# Reshaping a nanobody against a DUF6922 domain protein, one candidate at a time

The target is a DUF6922 domain-containing protein from the Parcubacteria group.

Target sequence: MKRKTMVSKKQLPEIFRPFLWWAKWGDLDVEVDKEDIIVSAVNEGSLSHWRWLIGMYGKDTIRKVLENRLASEFHPESRSLAKAIFSLSGFRHARESIH

Starting nanobody, numbered sequentially along the chain: EVQLVESGGGLVQAGDSLRLSCTASGRISSDYLTAWFRQAPGKEREFVSVIIPLLGYTDYADSVRGRFSISADSAKNTVYLQMNSLKPEDTAVYYCAVSTRTALEGGLKPSAVDHWGQGTQVTVSS

Computed backbone of the complex, before any changes:
Amino acid sequence: MKRKTMVSKKQLPEIFRPFLWWAKWGDLDVEVDKEDIIVSAVNEGSLSHWRWLIGMYGKDTIRKVLENRLASEFHPESRSLAKAIFSLSGFRHARESIH
Amino acid sequence: EVQLVESGGGLVQAGDSLRLSCTASGRISSDYLTAWFRQAPGKEREFVSVIIPLLGYTDYADSVRGRFSISADSAKNTVYLQMNSLKPEDTAVYYCAVSTRTALEGGLKPSAVDHWGQGTQVTVSS
């Protein structure tokens, strides 16, 4: 079967389901919901989830997503490990009050 | 419960090589990372190297980078530390360690280790 013009809809493995309770499982789309899936799995997932993310999106994509998220969105351990694995320069911090 | 057994230590001369092995007994989650630490007499345990086989990630302390190489054989539940160009300052008891969650800024801290092995002595004479 040729796949050149037909895109098979990729499905999240069922191991993701327990921590993606915020979404209707049948409506999740690996491309549309990419950022939410990455953030949830980095924060709540096992290393098997991290391996899947790397295979699906690539380290560079994951790095860019995480670098644009607030540090406070993540458990301290998840931040530390993500910085090592994805070579992050850092997470964002809440802006100092200018107003 | 996980038990870790190190082997491969011994007495060698400066410039020699040794390969240490760390074999885990019992059931190990694929979510463990494995690290080597060492402790010289009168000093604190210090980080040497870490591997997360599932992610293809390795790192080393600066003092051993380029001389030591960490690898894993997941089918045998074994992690290896290949130590080349050994120096007298590498003399220490070497400990295998596993952890499920870690801060990896500058290596793994001993306080983050879930399980320690018994240690194997490496002695490098000049």

Every structure here is modelled, and every verdict on binding comes from a computed prediction about the interface, not from a laboratory measurement.

## D to L at position 31, R to K at position 101

The starting design is the first reference. In its CDR1, D31 rests against the target's S46 and L47, and its side chain hydrogen-bonds to the backbone of L47. In CDR3, R101 hydrogen-bonds to the target's S78. What happens when D31 becomes leucine and R101 becomes lysine, which keeps the positive charge?

The modelled interaction gets far weaker, and the reference stays. The model no longer settles on a reliable way of docking, so neither new side chain has contacts to report. Leucine cannot replace the hydrogen bond from D31's side chain, which probably hurts, but the pair does not show how much each mutation costs.

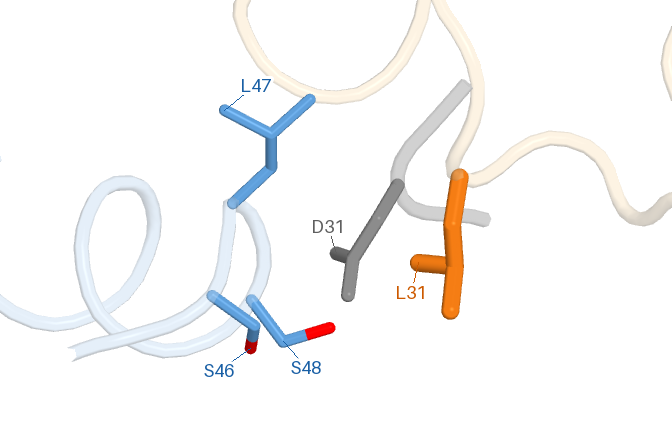
D to L at position 31, laid onto the earlier design's pose, near target residues S46, L47 and S48; old side chain gray, new one orange, target residues blue. In every panel, a dashed line is a polar contact in that particular model; the text goes by what most predictions agree on, which may be fewer bonds.

## D to Y at position 31, L to R at position 55

The same D31 now becomes tyrosine, a larger side chain that still carries a polar group. Alongside it, L55 in CDR2 becomes arginine. In the reference, L55 lies against the target's W50, R51 and I85. Can this part of the site take more bulk and a positive charge?

The prediction says no: the modelled interaction becomes far weaker, with no dependable docking arrangement. The reference is unchanged. One likely problem is arginine's charge, placed where leucine had met nonpolar surface and the target's own positively charged R51. The tyrosine may contribute too, and this candidate cannot separate them.

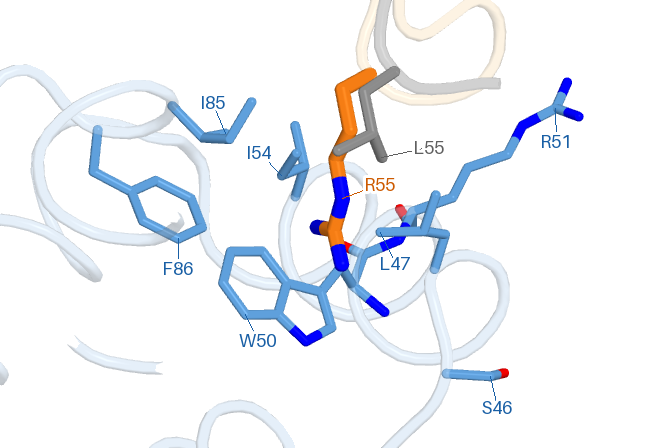
L to R at position 55, laid onto the earlier design's pose, with target residues S46, L47, W50, R51, I54, I85 and F86.

## Y to D at position 57

Y57, in CDR2, covers the target's A84 and I85 with its aromatic ring. Aspartate is much smaller and negatively charged. Does the interface hold with this single mutation?

It does not. The modelled interaction is far weaker, the binding arrangement is lost from the prediction, and the reference carries on. Because only one residue changes, the loss belongs to it. The likely reason is that aspartate gives up the broad aromatic surface that had covered two nonpolar target residues.

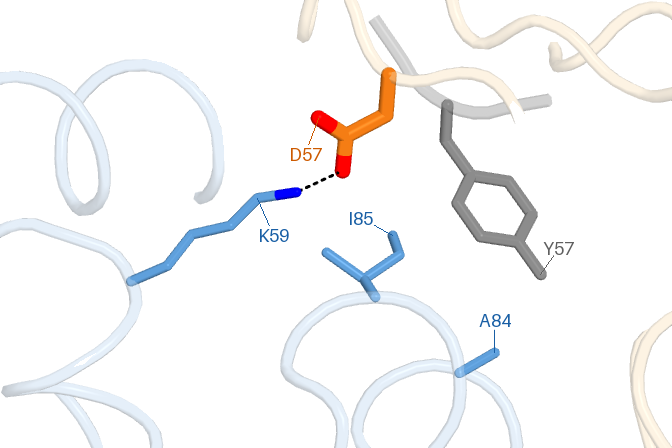
Y to D at position 57, with target residues K59, A84 and I85.

## I to Y at position 52

I52 sits in CDR2, where it only grazes the target's L47, L81 and I85. Would a large aromatic side chain turn these light touches into something firmer?

Far from it: the modelled interaction weakens greatly, and no trustworthy placement on the target emerges. The reference stays as it was. I52's slight contacts do not explain so large a drop by themselves. Tyrosine's extra size may be more than this spot can accommodate, though that is an inference.

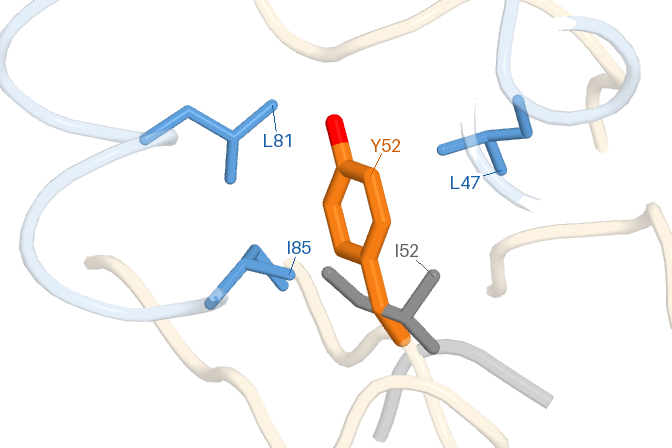
I to Y at position 52, with target residues L47, L81 and I85.

## L to Q at position 54, L to D at position 55

Two neighboring CDR2 leucines change together. L54 lies against the target's L47, S48 and R51, while L55 meets W50, R51 and I85. Glutamine at 54 is polar but uncharged; aspartate at 55 is negative and could, in principle, attract R51. Is that a fair exchange for two greasy side chains?

By prediction, it is a poor one. The modelled interaction gets far weaker, the docking becomes unreliable, and the reference is kept. Replacing two nonpolar side chains with polar ones probably costs more than any attraction to R51 returns, but the candidate cannot say which position matters more.

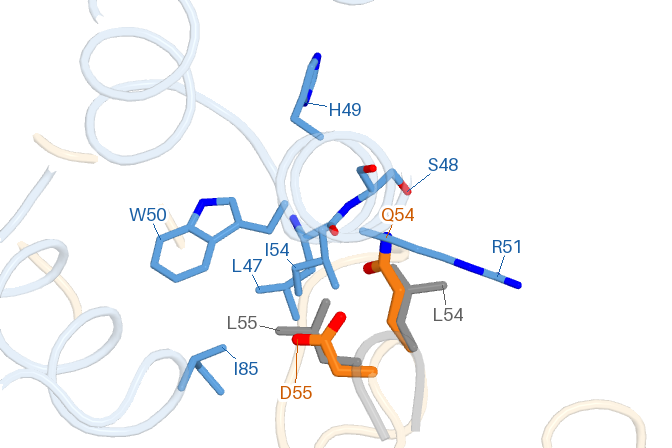
L to Q at position 54 and L to D at position 55, laid onto the earlier design's pose, with target residues L47, S48, H49, W50, R51, I54 and I85.

## Y to N at position 57

Position 57 comes up again, with the tyrosine still covering the target's A84 and I85. Asparagine is close to aspartate in size but has no charge. Is neutrality enough to keep the interface together?

The modelled interaction is again far weaker, without a credible docked arrangement, and the reference does not change. Removing the charge does not rescue a small polar residue here. That fits the idea that the tyrosine's large ring is what the neighboring alanine and isoleucine need.

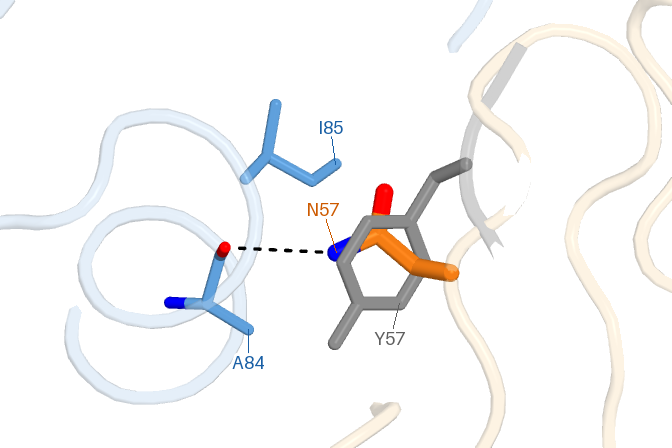
Y to N at position 57, with target residues A84 and I85.

## R to S at position 101, E to D at position 105

Both mutations fall in CDR3. R101 hydrogen-bonds to the target's S78, and E105 makes only a slight contact with S80. Serine is far smaller than arginine; aspartate keeps glutamate's charge on a shorter side chain. Is it worth risking the bond to S78?

Here the modelled interaction gets stronger, and this candidate becomes the reference. S101 merely brushes the target's L47, while D105 hydrogen-bonds to S80. The binder also settles differently: D31 gains a salt bridge with R51, and L33 and I52 now rest against L47. In return, L54 loses L47, and L55 loses W50 and R51. The new polar contacts plausibly outweigh those losses, but the credit belongs to the pair.

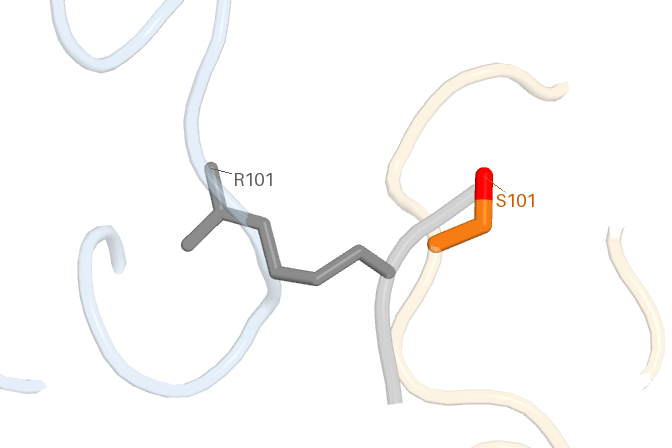
R to S at position 101, with the old binder laid onto the new pose; no target residue is close enough to be drawn.

## I to D at position 52, S to T at position 101

In the new reference, I52 sits firmly against the target's L47 and L81, while S101 only skims L47. Threonine is a modest enlargement of serine, but aspartate brings a negative charge to position 52. Can the CDR2 site tolerate it?

The modelled interaction becomes far weaker and loses its defined docking, so the reference remains. The likelier culprit is aspartate, a charged group facing two leucines, although the threonine was not tested alone.

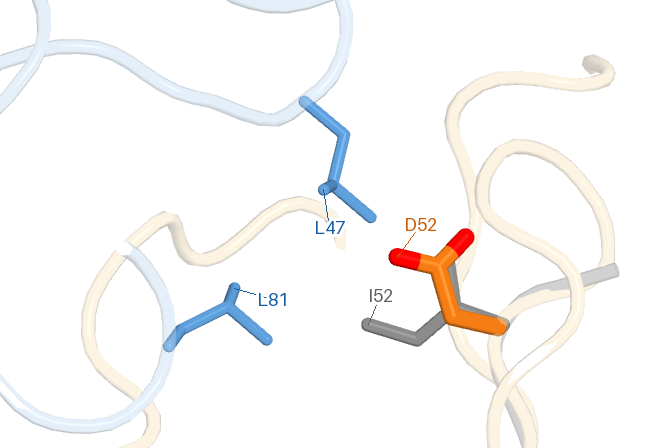
I to D at position 52, laid onto the earlier design's pose, with target residues L47 and L81.

## D to E at position 31, D to S at position 105

D31 now touches the target's L47, S48 and R51, with a hydrogen bond to S48 and a salt bridge to R51. D105 hydrogen-bonds to S80. Glutamate keeps the charge at 31 but is longer; serine at 105 is small and neutral. Does keeping the charge at 31 suffice?

Not in this combination: the modelled interaction gets weaker, though less drastically than in the failures so far, and the reference holds. E31 forms several hydrogen bonds, to S46, S48 and the backbone of L47 and S48, but its salt bridge to R51 is gone. S105 has only a faint contact with S80. Losing both polar links may explain the drop; their shares are unknown.

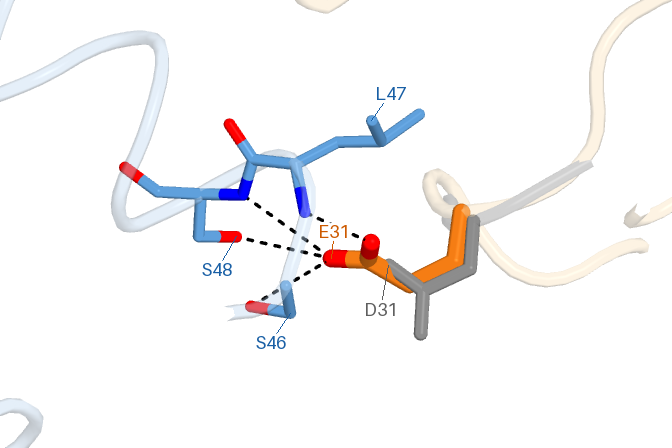
D to E at position 31, with the old binder laid onto the new pose, near target residues S46, L47 and S48.

## L to K at position 104

L104, in CDR3, lies against the target's L81. Lysine is long enough to reach outward but ends in a positive charge. Will it do in leucine's place?

The modelled interaction falls far below the reference, which stays, and no stable docking is predicted. With a single mutation, the cause is confined to this position. A charged side chain is probably a poor partner for L81.

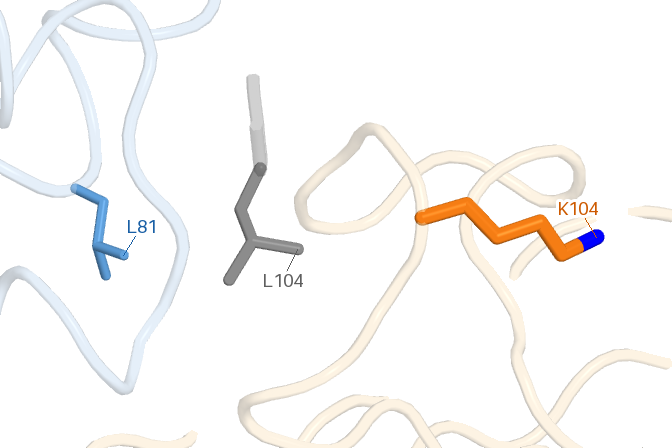
L to K at position 104, laid onto the earlier design's pose, with target residue L81.

## T to Q at position 100, A to Y at position 112

T100, in CDR3, shares a backbone-to-backbone hydrogen bond with the target's L47. A112 has no lasting contact with the target. Glutamine offers a longer polar side chain at 100, and tyrosine a much larger one at 112. Can they find something new to hold?

They can, by prediction: the modelled interaction strengthens, and the candidate becomes the reference. Q100 keeps the backbone bond and adds a hydrogen bond to S48, while Y112 lightly touches E77. Glutamine's extra polar reach is a plausible source of the gain, but the mutations arrive together and cannot be ranked.

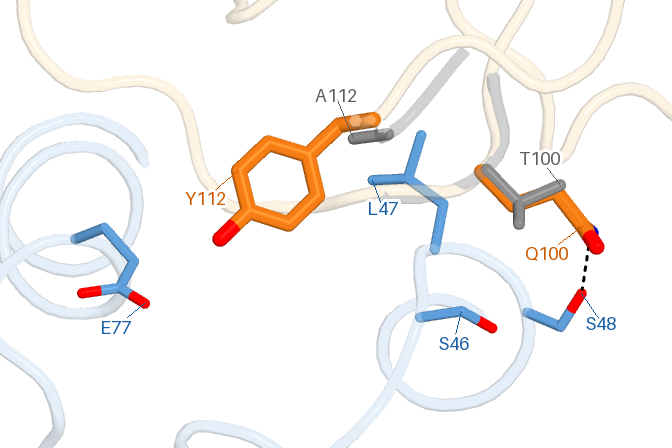
T to Q at position 100 and A to Y at position 112, with target residues S46, L47, S48 and E77.

## Y to V at position 57

Y57 now covers the target's L81, A84 and I85. Valine, unlike aspartate or asparagine, is nonpolar, but it is much smaller than tyrosine. Is being greasy enough?

It is not. The modelled interaction gets far weaker, docking confidence disappears, and the reference is retained. Since valine suits a nonpolar neighborhood, the missing ingredient is probably tyrosine's size and aromatic surface.

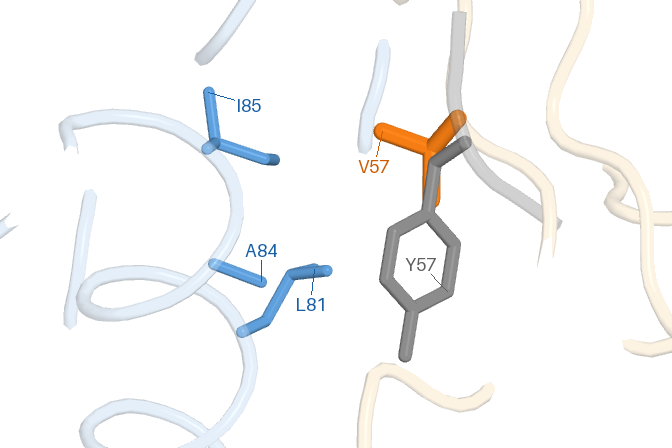
Y to V at position 57, with target residues L81, A84 and I85.

## Y to V at position 57, L to Y at position 104

The same valine returns, now with L104 changed to tyrosine. In the reference, L104 rests on the target's L81, which Y57 also touches. Could an aromatic ring at 104 make up for the one removed at 57?

The prediction offers no such compensation: the modelled interaction is far weaker, with no convincing docked form, and the reference stands. Valine at 57 is damaging by itself, so this result shows only that tyrosine at 104 does not rescue it.

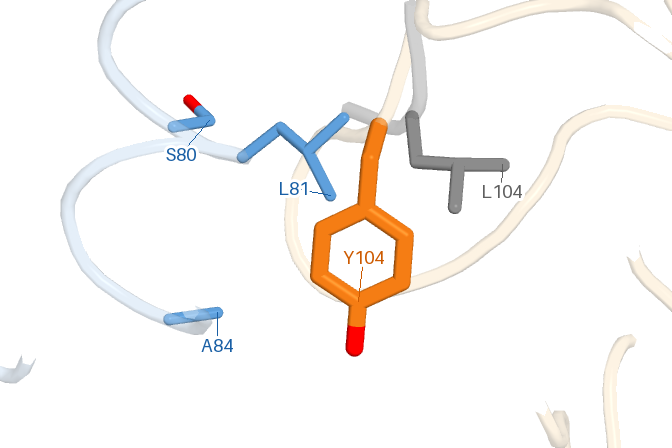
L to Y at position 104, with target residues S80, L81 and A84.

## D to Q at position 31, Q to M at position 100

D31 still holds the target's R51 through a salt bridge and S48 through a hydrogen bond. Q100 bonds to S48 and, through its backbone, to L47. Glutamine at 31 is polar but neutral; methionine at 100 is flexible and nonpolar. Can the interface do without the charge and the polar side chain?

The modelled interaction gets far weaker, and the reference stays. Q31 does hydrogen-bond to S46 and S48, but without a charge it cannot form the salt bridge. M100 has no lasting target contact, so the backbone link to L47 is lost as well. S30 also loses its hydrogen bond to R51. These losses fit the decline, without assigning it to one mutation.

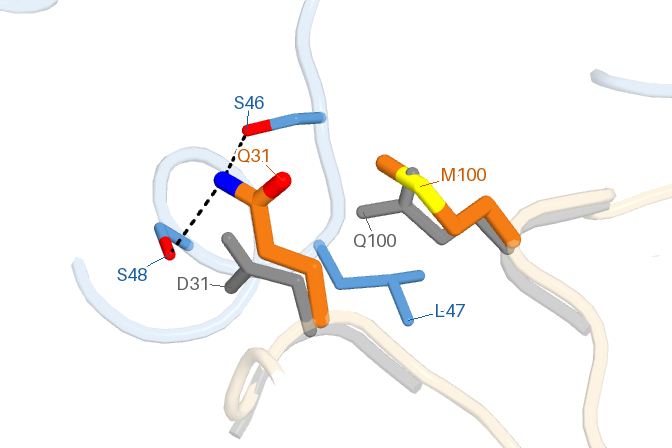
D to Q at position 31 and Q to M at position 100, with the old binder laid onto the new pose, near target residues S46, L47 and S48.

## D to M at position 31, Q to E at position 100

The same two positions change again, from the same set of contacts with L47, S48 and R51. This time methionine removes the charge at 31, while glutamate introduces one at 100. Does moving the negative charge into CDR3 work?

The modelled interaction is far weaker, the docking is no longer dependable, and the reference is unchanged. Methionine cannot form a salt bridge with R51, which probably matters. Whether glutamate at 100 is harmful in itself remains open.

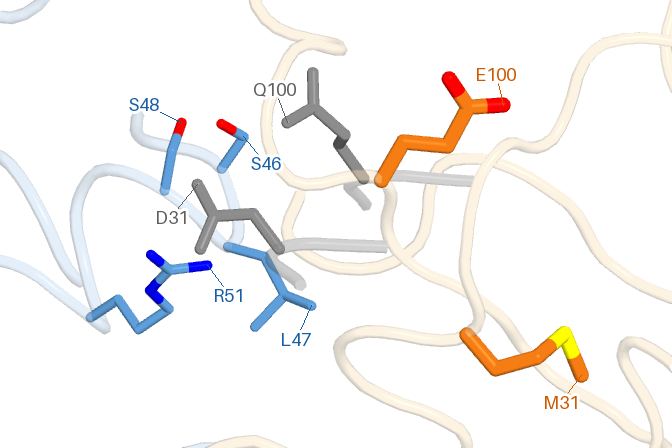
D to M at position 31 and Q to E at position 100, with target residues S46, L47, S48 and R51.

## L to F at position 54

L54, in CDR2, touches only the target's R51 in the current reference. Phenylalanine is also nonpolar, but larger and aromatic. Does the extra surface help at this spot?

It does: the modelled interaction gets stronger, and the candidate becomes the reference. F54 now reaches both L47 and R51, and its larger nonpolar surface probably helps. Elsewhere, Q100 gains contact with S46, including a hydrogen bond, and Y112 hydrogen-bonds to E77, while T102 loses L81. Only one residue was mutated, so the net gain follows from it.

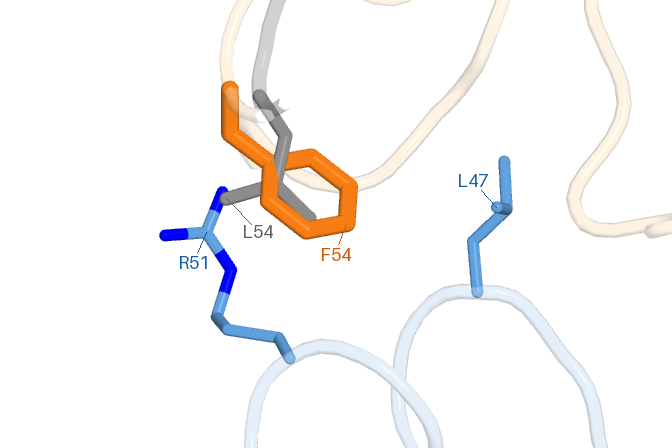
L to F at position 54, with target residues L47 and R51.

## The best design

The best design overall is the one with F54, and its modelled interaction is far stronger than the starting design's. It also carries Q100, S101, D105 and Y112.

Best nanobody, numbered the same way: EVQLVESGGGLVQAGDSLRLSCTASGRISSDYLTAWFRQAPGKEREFVSVIIPFLGYTDYADSVRGRFSISADSAKNTVYLQMNSLKPEDTAVYYCAVSQSTALDGGLKPSYVDHWGQGTQVTVSS

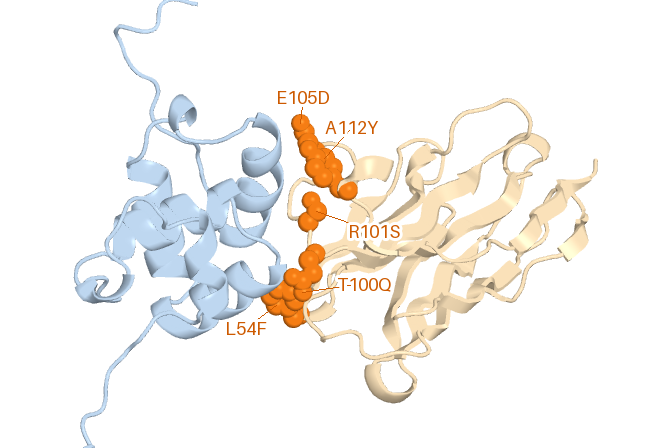
The whole complex of the best design, target pale blue and binder pale orange, with side chains that differ from the start as orange spheres.

## What this target wants from a binder

The predictions favor a nonpolar CDR2 surface against the target's L47, L81, A84 and I85. Position 57 gives the clearest lesson: keep the tyrosine, since aspartate, asparagine and valine each fail there alone. Position 52 favors isoleucine; tyrosine fails alone, and aspartate fails in a pair. Phenylalanine at 54 is a supported improvement. Leucine at 55 looks worth keeping, though arginine and aspartate were tried only alongside other mutations.

Around that surface, the predictions favor well-placed polar groups. Aspartate at 31 sits beside the target's S48 and R51, and none of its replacements belongs to an improved candidate, though each came with a second mutation. Glutamine at 100 can bond to S46 and S48, aspartate at 105 to S80, and tyrosine at 112 to E77; their individual contributions are not isolated. Arginine at 101 appears dispensable, since the design improves with serine there and D105 nearby.

At 104, keep leucine against the target's L81: lysine fails alone, while tyrosine was tried only beside the damaging valine at 57. Above all, avoid placing charge against the leucines or shrinking the tyrosine at 57.